# Antibody Fv variants against ribosomal protein bS20

The target is small ribosomal subunit protein bS20.

Target sequence: MANSKSALKRIRTSERNRLRNKSYKSAVRTLMKKYLQAVEEYAASPTPENKAVVDQRMSAAYSKIDKAVKRSVLHRNNGARKKARLAKALQQVASAS

Starting Fv, with each chain numbered sequentially: VH: QVQLVQSGAEVKKPGASVKVSCKGSGYKFTDHPMHWVRQAPGQRLEWIGEIDIELNYAYYNQKFKGRVTLTVDISASTAYMELSSLRSEDTAVYYCARENEDDEGRPRFDVWGQGTLVTVSS VL: DVVMTQSPLSLPVTPGEPASISCRSSQSLELIPDTNLLNWYLQKPGQSPQLLIYGASNRFSGVPDRFSGSGSGTDFTLKISRVEAEDVGVYYCMQLFESPRTFGQGTKVEIK

Predicted complex (target, then binder):
Amino acid sequence: MANSKSALKRIRTSERNRLRNKSYKSAVRTLMKKYLQAVEEYAASPTPENKAVVDQRMSAAYSKIDKAVKRSVLHRNNGARKKARLAKALQQVASAS
Amino acid sequence: QVQLVQSGAEVKKPGASVKVSCKGSGYKFTDHPMHWVRQAPGQRLEWIGEIDIELNYAYYNQKFKGRVTLTVDISASTAYMELSSLRSEDTAVYYCARENEDDEGRPRFDVWGQGTLVTVSS
Amino acid sequence: DVVMTQSPLSLPVTPGEPASISCRSSQSLELIPDTNLLNWYLQKPGQSPQLLIYGASNRFSGVPDRFSGSGSGTDFTLKISRVEAEDVGVYYCMQLFESPRTFGQGTKVEIK
């Protein structure tokens, strides 16, 4: 058993932070995947409707990345690099057509 | 011990395709993007592309104009680079390299494969 | 594409003397303040490249402290305080800021 209330509080705080970080990272990964899928669908059928899905999912992914950085779940470098990769995926598809 | 082991040397004729494999071991394969880099005789290193294995998405150097395809087989912990419509200028050593980063998100290629010589001759 | 330009391209050195290699990029490699996505690699004769420095100035694990990197933005330097025989090979700078990733021409360091 923990030897003080301070030790028990530190254990509970550490576990809560671990779960929060995992949740943010998982959400970022999921939103990035959804965006990349929309980019591929747009590449196969470049319609205004498919482009609108790309734009919507980019906004969702960027927002979650920004929140993860703000909450110190991701370093600013990781966030910036993830956003750059999302932008490059769309640019790459437009150039390859 | 982290290792990247590549398939053996290849001799190809112009117009053919080559598929180089890179097997990763000693680490969680999906946690690290894989890069491909080549070096023609006497030339600088040239980046071919990268695949984000976790997201299963590849980025390419436009110089290769759709001639390259990067894929993975996660169950075999193996990445593949396929280069089609080979030309004599494609004669080079082809490397795979694992991308890693520190706690501050600074990227680097910390582990390289041994290289695969691809010779394209008529 | 970001053009990486190394100087000199050939660097004969006497063992024990310092060496300095310059790398210049055609655009800034600064992702955020104090973070420059510039790496240095050494390719020894007959070997795959090996990482020396990442993030312009961070020495990779196991790399001797005679190697140091500095610079920011577009101008970067690799220094070897006292060159040893095992340091011969071709040194490359590489940017990981933008796609495609690009390397410098290489600097061949050899014992004279």
């Amino acid at each position: 058993m923990a030897n003080s209330k301070s030790a028990l509080k530190r254990i509970r705080t550490s576990e809560r932070n671990r779960l929060r970080n995992k949740s943010y990272k998982s959400a970022v990964r999921t939103l990035m995947k959804k965006y990349l899928q929309a980019v591929e669908e747009y590449a196969a059928s470049p319609t205004p409707e498919n482009k609108a899905v790309v734009d919507q999912r980019m906004s969702a992914a960027y927002s979650k990345i920004d929140k993860a950085v703000k909450r110190s779940v991701l370093h600013r470098n990781n966030g910036a690099r993830k956003k750059a990769r999302l932008a490059k995926a769309l640019q790459q598809v437009a150039s390859a057509s | 011990q982290v290792q990247l082991v590549q398939s053996g040397a290849e001799v190809k004729k112009p117009g053919a395709s080559v598929k180089v494999s890179c097997k990763g071991s000693g680490y969680k394969f999906t946690d690290h993007p894989m890069h491909w880099v080549r070096q023609a005789p006497g030339q600088r290193l040239e980046w071919i592309g990268e695949i984000d294995i976790e997201l299963n998405y590849a980025y390419y150097n436009q110089k290769f104009k759709g001639r390259v395809t990067l894929t993975v087989d996660i169950s075999a912990s193996t990445a593949y680079m396929e280069l089609s419509s080979l030309r004599s200028e494609d004669t080079a050593v082809y490397y795979c390299a694992r991308e890693n980063e520190d706690d501050e998100g600074r990227p680097r290629f910390d582990v390289w494969g041994q290289g695969t010589l691809v010779t394209v001759s008529s | 594409d970001v053009v990486m330009t190394q100087s000199p391209l050939s660097l004969p050195v006497t063992p024990g003397e310092p060496a300095s290699i310059s790398c210049r990029s055609s655009q800034s490699l600064e992702l955020i303040p104090d973070t420059n996505l510039l790496n240095w690699y050494l390719q020894k004769p007959g070997q795959s490249p090996q990482l020396l420095i990442y993030g312009a100035s961070n020495r990779f694990s196991g790399v001797p402290d005679r190697f140091s990197g500095s610079g920011s933005g577009t101008d970067f330097t690799l220094k070897i305080s006292r060159v040893e025989a095992e340091d011969v090979g071709v040194y490359y700078c590489m940017q990981l800021f933008e796609s495609p990733r690009t390397f410098g021409q290489g600097t061949k360091v050899e014992i004279k």

Every structure and binding outcome here is computed, and none is measured.

## 1. Light Thr35→Asn + light Ser99→Ile

Light Thr35 hydrogen-bonds to target Asn77, and light Ser99 rests against target Lys88. This form of the binder is predicted to grip the target far less tightly, so the start remains the parent sequence.

The mutant has no reliable pose. Asparagine may fit poorly where the shorter threonine sits, but the two mutations cannot be separated here.

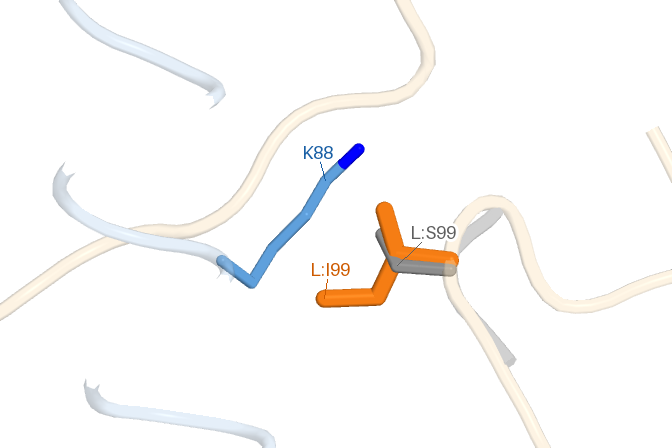
Light Ser99→Ile overlaid on the parent pose near target Lys88, with the old side chain gray, the new one orange and the target blue. In every panel, a dashed line is a polar contact in that particular model; the discussion ignores those that don't recur across predictions.

## 2. Heavy Glu54→Trp + heavy Pro107→Asp

Heavy Glu54 in CDR-H2 forms a salt bridge with target Arg29, and heavy Pro107 in CDR-H3 lies against target Arg81. If both mutations are made, the binder is expected to bind worse.

No dependable pose emerges. Tryptophan cannot keep the salt bridge, and aspartate adds charge to an already acidic loop, so either could be responsible.

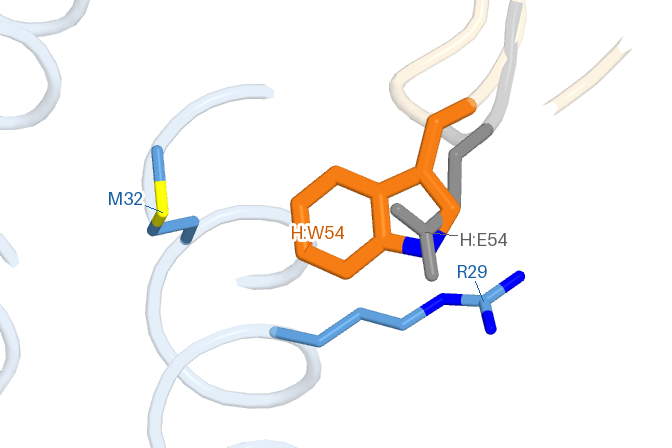
Heavy Glu54→Trp beside target Arg29 and Met32.

## 3. Heavy Ala58→His + heavy Tyr59→Gln

Heavy Ala58 makes a backbone hydrogen bond to target Gln92. Heavy Tyr59 covers target Arg85, Lys88 and Ala89 and hydrogen-bonds to that arginine's backbone. The thing to know about this pair is that it greatly weakens the predicted interaction.

The mutant cannot be placed with confidence. Losing the broad aromatic ring is a plausible cause, though histidine may contribute.

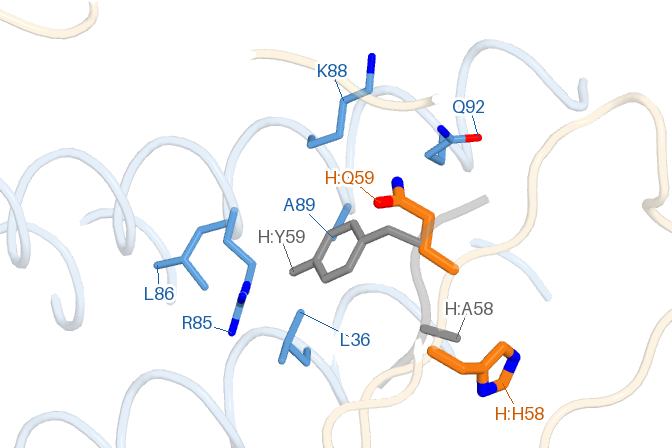
Heavy Ala58→His + heavy Tyr59→Gln with target Arg85, Lys88, Ala89 and Gln92.

## 4. Heavy Leu55→Glu + light Ile32→His

Heavy Leu55 sits against target Met32, Lys33 and Leu36, while light Ile32 touches target Arg76 and Asn77. The predicted verdict on this pair is a loss.

The binding geometry is uncertain. A carboxylate probably suits the largely nonpolar patch around target Met32 poorly, and the histidine's share is unknown.

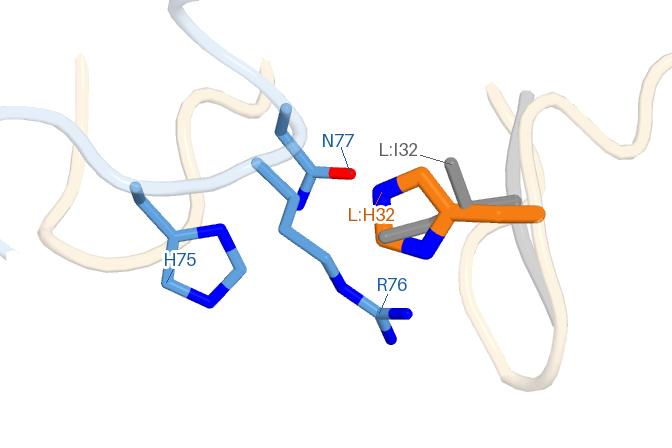
Light Ile32→His overlaid on the parent pose near target His75, Arg76 and Asn77.

## 5. Heavy Tyr57→Asp + light Leu31→Val

Heavy Tyr57 contacts target Leu36, Glu40 and Ala89, hydrogen-bonding to the glutamate. Light Leu31 touches target Asn77, Ala80 and Arg81. This form is predicted to grip much less tightly.

No convincing pose is found. Aspartate would put a negative charge near target Glu40, and both replacements offer less packing surface.

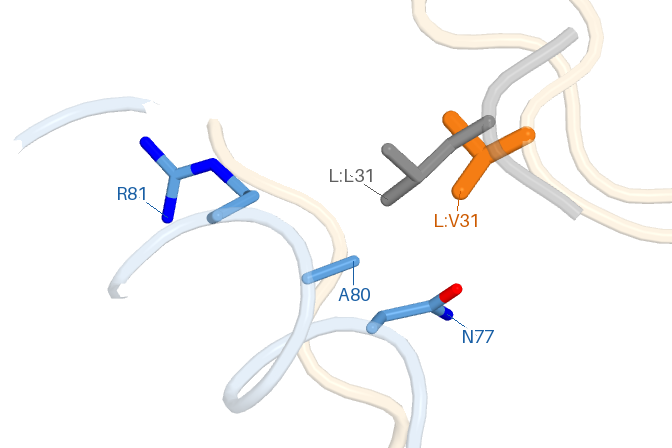
Light Leu31→Val overlaid on the parent pose near target Asn77, Ala80 and Arg81.

## 6. Heavy Lys28→Thr + heavy Pro107→Ala

Heavy Lys28 in CDR-H1 has no consistent target contact, and heavy Pro107 lies against target Arg81. With these mutations, the binder is predicted to bind far better, and this mutant becomes the parent sequence.

The threonine also stays clear, and the alanine only grazes target Arg81. Heavy Asp102 gains a backbone hydrogen bond to target Asn78, while heavy Glu104 loses one to target His75. Removing proline may let CDR-H3 settle differently, and removing lysine may ease repulsion from this basic target.

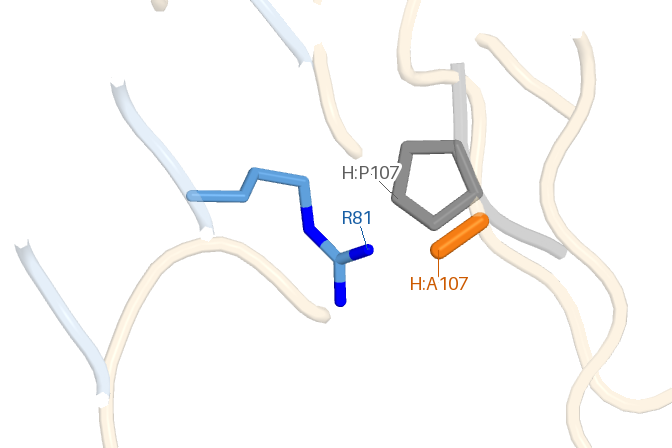
Heavy Pro107→Ala beside target Arg81.

## 7. Light Leu37→Phe + light Ser99→Leu

Light Leu37 touches target Arg81, and light Ser99 touches target Lys88. The point to note is that this pair weakens the modelled interaction.

The phenylalanine reaches target Asn77 and Arg81, and the new leucine keeps the lysine contact. Light Leu31 shifts from target Arg81 to Ala80, and heavy Asp102 loses its bond to target Asn78. The larger ring may crowd this area.

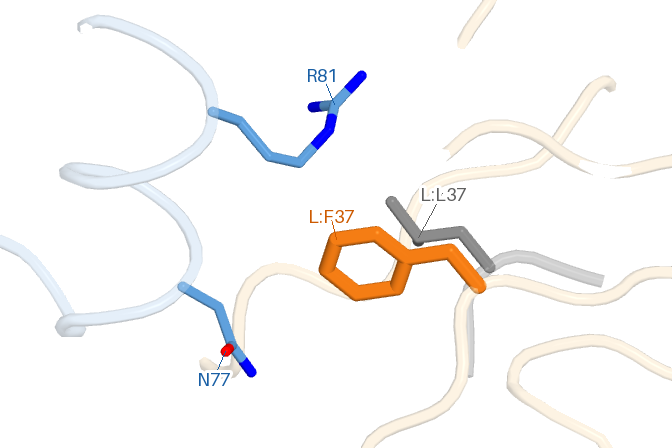
Light Leu37→Phe with target Asn77 and Arg81.

## 8. Heavy Asp103→Ile + light Arg101→Ser

Heavy Asp103 grazes target His75 and Asn78, while light Arg101 sits near the like charges of target Arg81 and Arg85. The computed verdict is a large loss.

The isoleucine remains peripheral, the serine has no consistent contact, and heavy Tyr57 loses its hydrogen bond to target Glu40. These changes hardly explain so large a drop. One of the original residues may support loop structure.

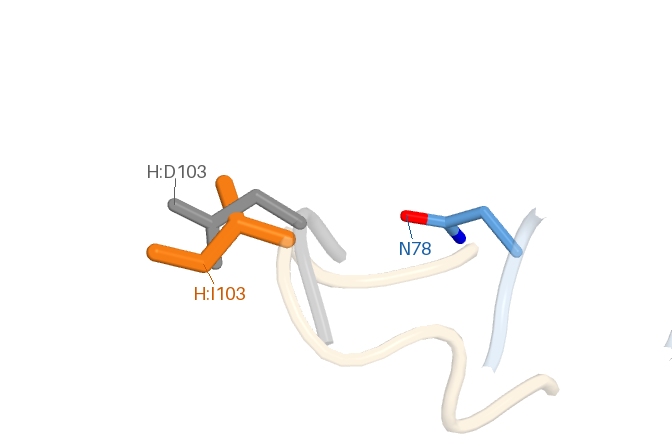
Heavy Asp103→Ile near target Asn78.

## 9. Heavy Phe109→Val + light Ser99→Ile

Heavy Phe109 makes no regular target contact, and light Ser99 in CDR-L3 meets target Lys88. This form is predicted to grip more tightly and becomes the parent sequence.

The isoleucine packs against target Lys88 and adds a backbone hydrogen bond to it. The valine stays off the target, but CDR-H3 trades its backbone bond to target Asn78 for one to His75. Better packing along the lysine or a loop adjustment could explain the gain, which casts suspicion on light Thr35→Asn in mutant 1.

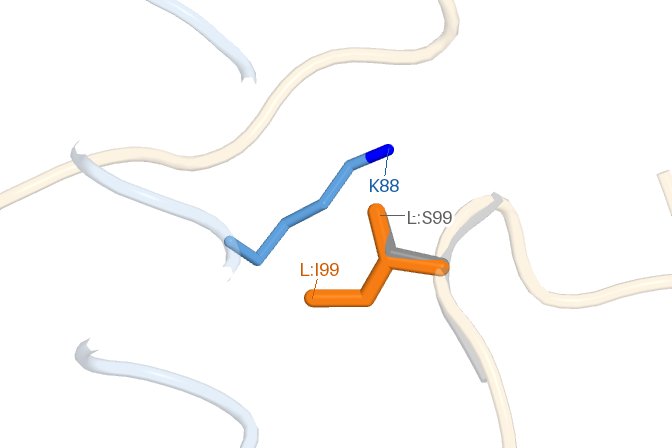
Light Ser99→Ile beside target Lys88.

## 10. Light Ile32→Ser + light Pro33→Asp

Light Ile32 rests on target Arg76 and Asn77, and light Pro33 brushes the same arginine. If both are replaced, the binder is expected to bind about equally well, so the parent sequence stays.

The serine makes only glancing contact, while the aspartate lies against target Arg76 and hydrogen-bonds to Asn77. One may compensate for the other.

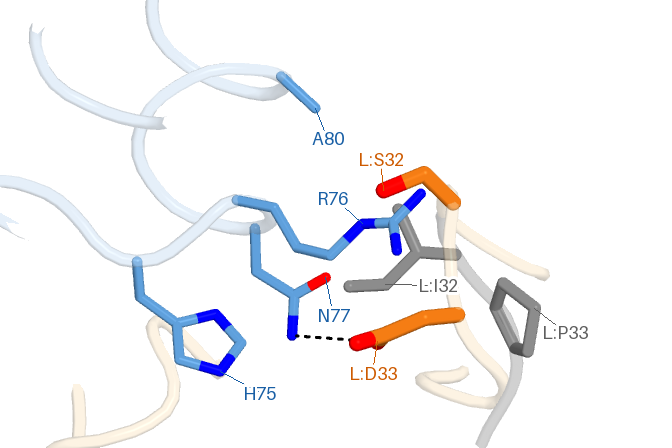
Light Ile32→Ser + light Pro33→Asp with target His75, Arg76, Asn77 and Ala80.

## 11. Heavy Pro33→Tyr + light Ile32→Gly

Heavy Pro33 scarcely reaches target Arg85, while light Ile32 contacts target Arg76 and Asn77. The thing to know is that this pair strengthens the predicted interaction, and both mutations enter the parent sequence.

The tyrosine lies against target Arg85, and the glycine just skims target Asn77. Heavy Asp52 gains a salt bridge to target Arg29, and heavy Asp102 and Gly105 gain backbone bonds to target Asn78, although hydrogen bonds to target Glu40 and His75 disappear. Aromatic packing on arginine may help, as may a more flexible CDR-L1.

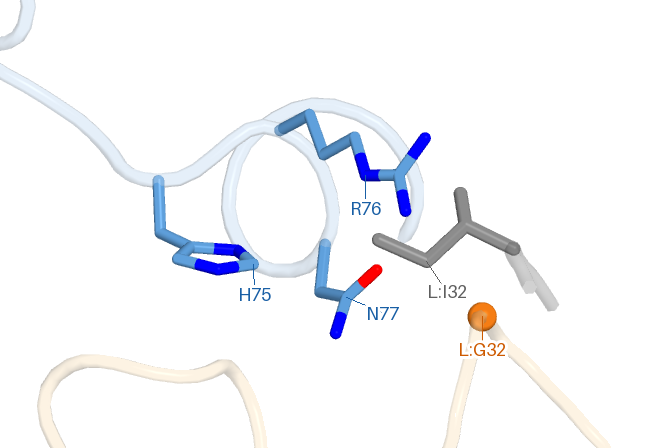
Light Ile32→Gly near target His75, Arg76 and Asn77.

## 12. Light Leu37→Ile + light Ile99→Leu

Light Leu37 contacts target Arg81, and light Ile99 holds target Lys88. The predicted verdict is roughly neutral, and the parent sequence is kept.

Light Leu99 preserves both the packing and the backbone bond. Light Ile37 loses touch with target Arg81, but a new backbone hydrogen bond from light Leu96 to that arginine may offset this.

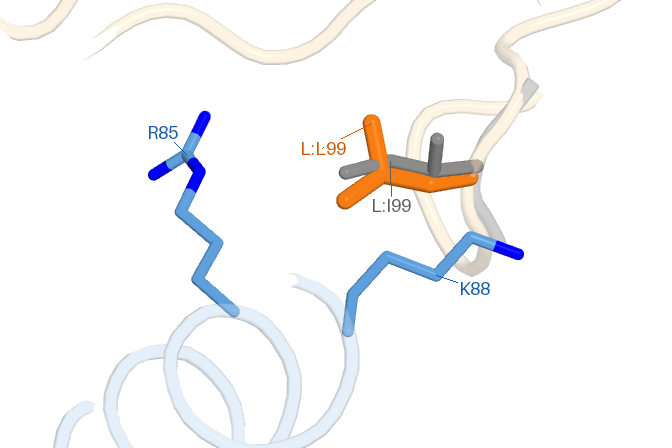
Light Ile99→Leu with target Arg85 and Lys88.

## 13. Light Thr35→Asn + light Leu37→Pro

Light Thr35 hydrogen-bonds to target Asn77, and light Leu37 leans on target Arg81. This form is predicted to grip less tightly.

The asparagine keeps the hydrogen bond, but the proline loses the arginine contact. Heavy Asp52's salt bridge and the backbone bonds to target Asn78 also go. Proline may distort CDR-L1, though light Asn35 has now appeared in two losing mutants.

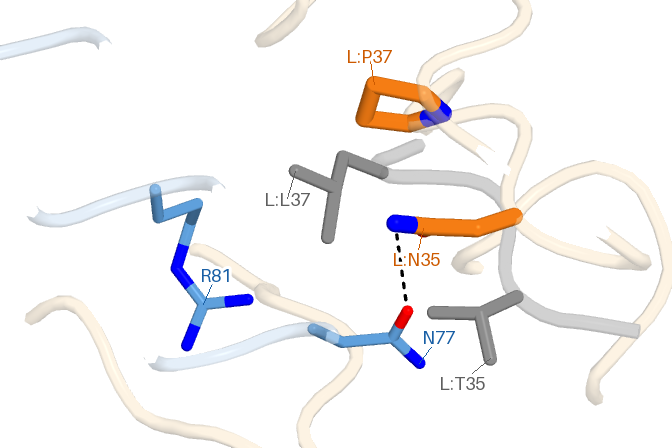
Light Thr35→Asn + light Leu37→Pro with target Asn77 and Arg81.

## 14. Heavy Leu55→Ile + heavy Tyr57→Asn

Heavy Leu55 covers target Met32 and Lys33, and heavy Tyr57 spans target Leu36, Glu40 and Ala89. If these mutations are made, the binder is expected to bind far worse.

There is no trustworthy pose. Asparagine is probably too small to bridge the two helices as tyrosine does, and isoleucine's different branching may add to the cost.

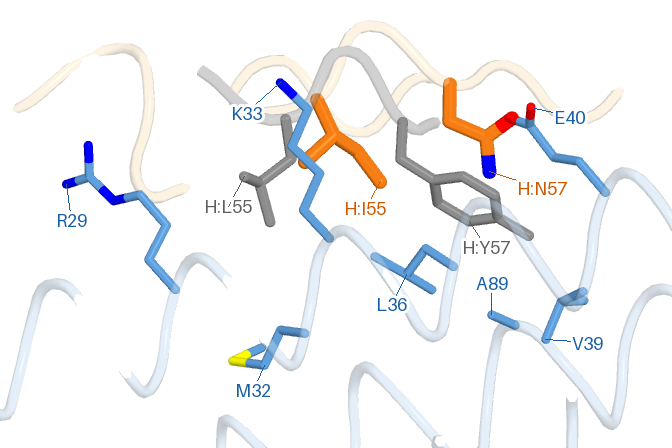
Heavy Leu55→Ile + heavy Tyr57→Asn with target Met32, Lys33, Leu36, Glu40 and Ala89.

## 15. Heavy Tyr57→Gln + light Leu37→Asp

Heavy Tyr57 lies across target Leu36, Glu40 and Ala89, and light Leu37 meets target Arg81. The main point is that this pair sharply weakens the computed interaction.

The binder adopts a different pose, with the glutamine grazing target Asp66 and the aspartate forming a salt bridge to target Lys64. This suggests that the polar replacements cannot sustain the original packing.

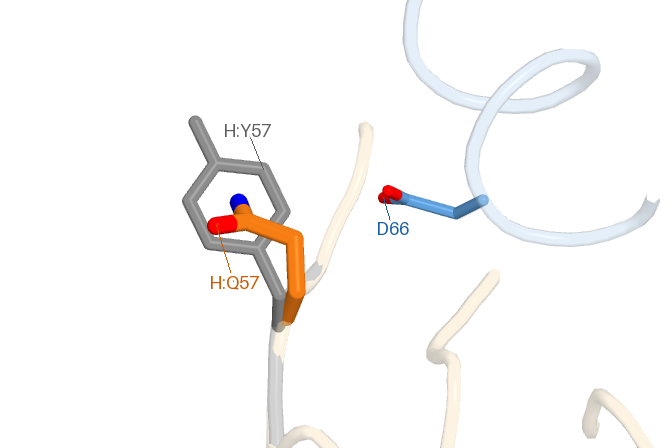
Heavy Tyr57→Gln near target Asp66, with the parent binder overlaid on the new pose.

## The best design and what the predictions favor

Mutant 11 is the best overall, with a confidently modelled interface and far better predicted binding than the start. It carries heavy Lys28→Thr + Pro33→Tyr + Pro107→Ala + Phe109→Val and light Ile32→Gly + Ser99→Ile.

Final Fv: VH: QVQLVQSGAEVKKPGASVKVSCKGSGYTFTDHYMHWVRQAPGQRLEWIGEIDIELNYAYYNQKFKGRVTLTVDISASTAYMELSSLRSEDTAVYYCARENEDDEGRARVDVWGQGTLVTVSS VL: DVVMTQSPLSLPVTPGEPASISCRSSQSLELGPDTNLLNWYLQKPGQSPQLLIYGASNRFSGVPDRFSGSGSGTDFTLKISRVEAEDVGVYYCMQLFEIPRTFGQGTKVEIK

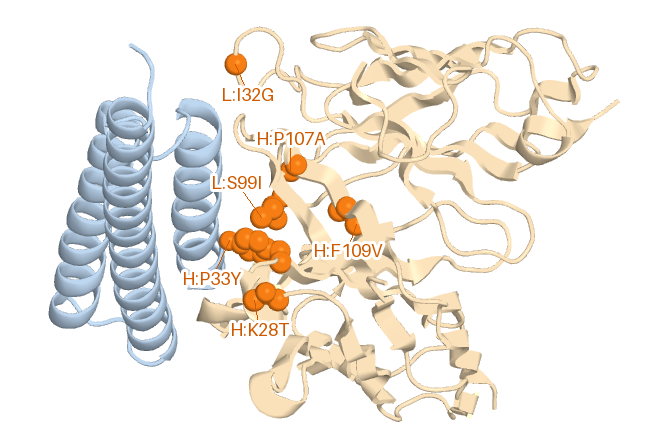
The final complex, with the target pale blue, the binder pale orange and side chains that differ from the start as orange spheres.

The predictions favor acidic partners for the target's arginines: heavy Asp52 and Glu54 for target Arg29, and heavy Glu50, Glu99 and Glu101 for the target Arg81 and Arg85 pair. They also favor broad aromatic and nonpolar cover across the helices, with heavy Leu55 on target Met32, heavy Tyr57 on target Leu36 and Ala89, and heavy Tyr33 and Tyr59 around target Arg85.

Leucine or isoleucine appears to suit light positions 37 and 99, near target Arg81 and Lys88 respectively. Target Asn77 and Asn78 take hydrogen bonds from light Thr35 and CDR-H3, and small residues are accommodated at heavy 107 and light 32.

Because mutations come in pairs, individual effects remain inferences. The predictions disfavor mutants with smaller polar residues at heavy 57 or 59, an acid at heavy 55 or 107, asparagine at light 35, or phenylalanine, proline or aspartate at light 37. They also argue against replacing heavy Asp103 and light Arg101 together, even though one looks peripheral and the other repulsive.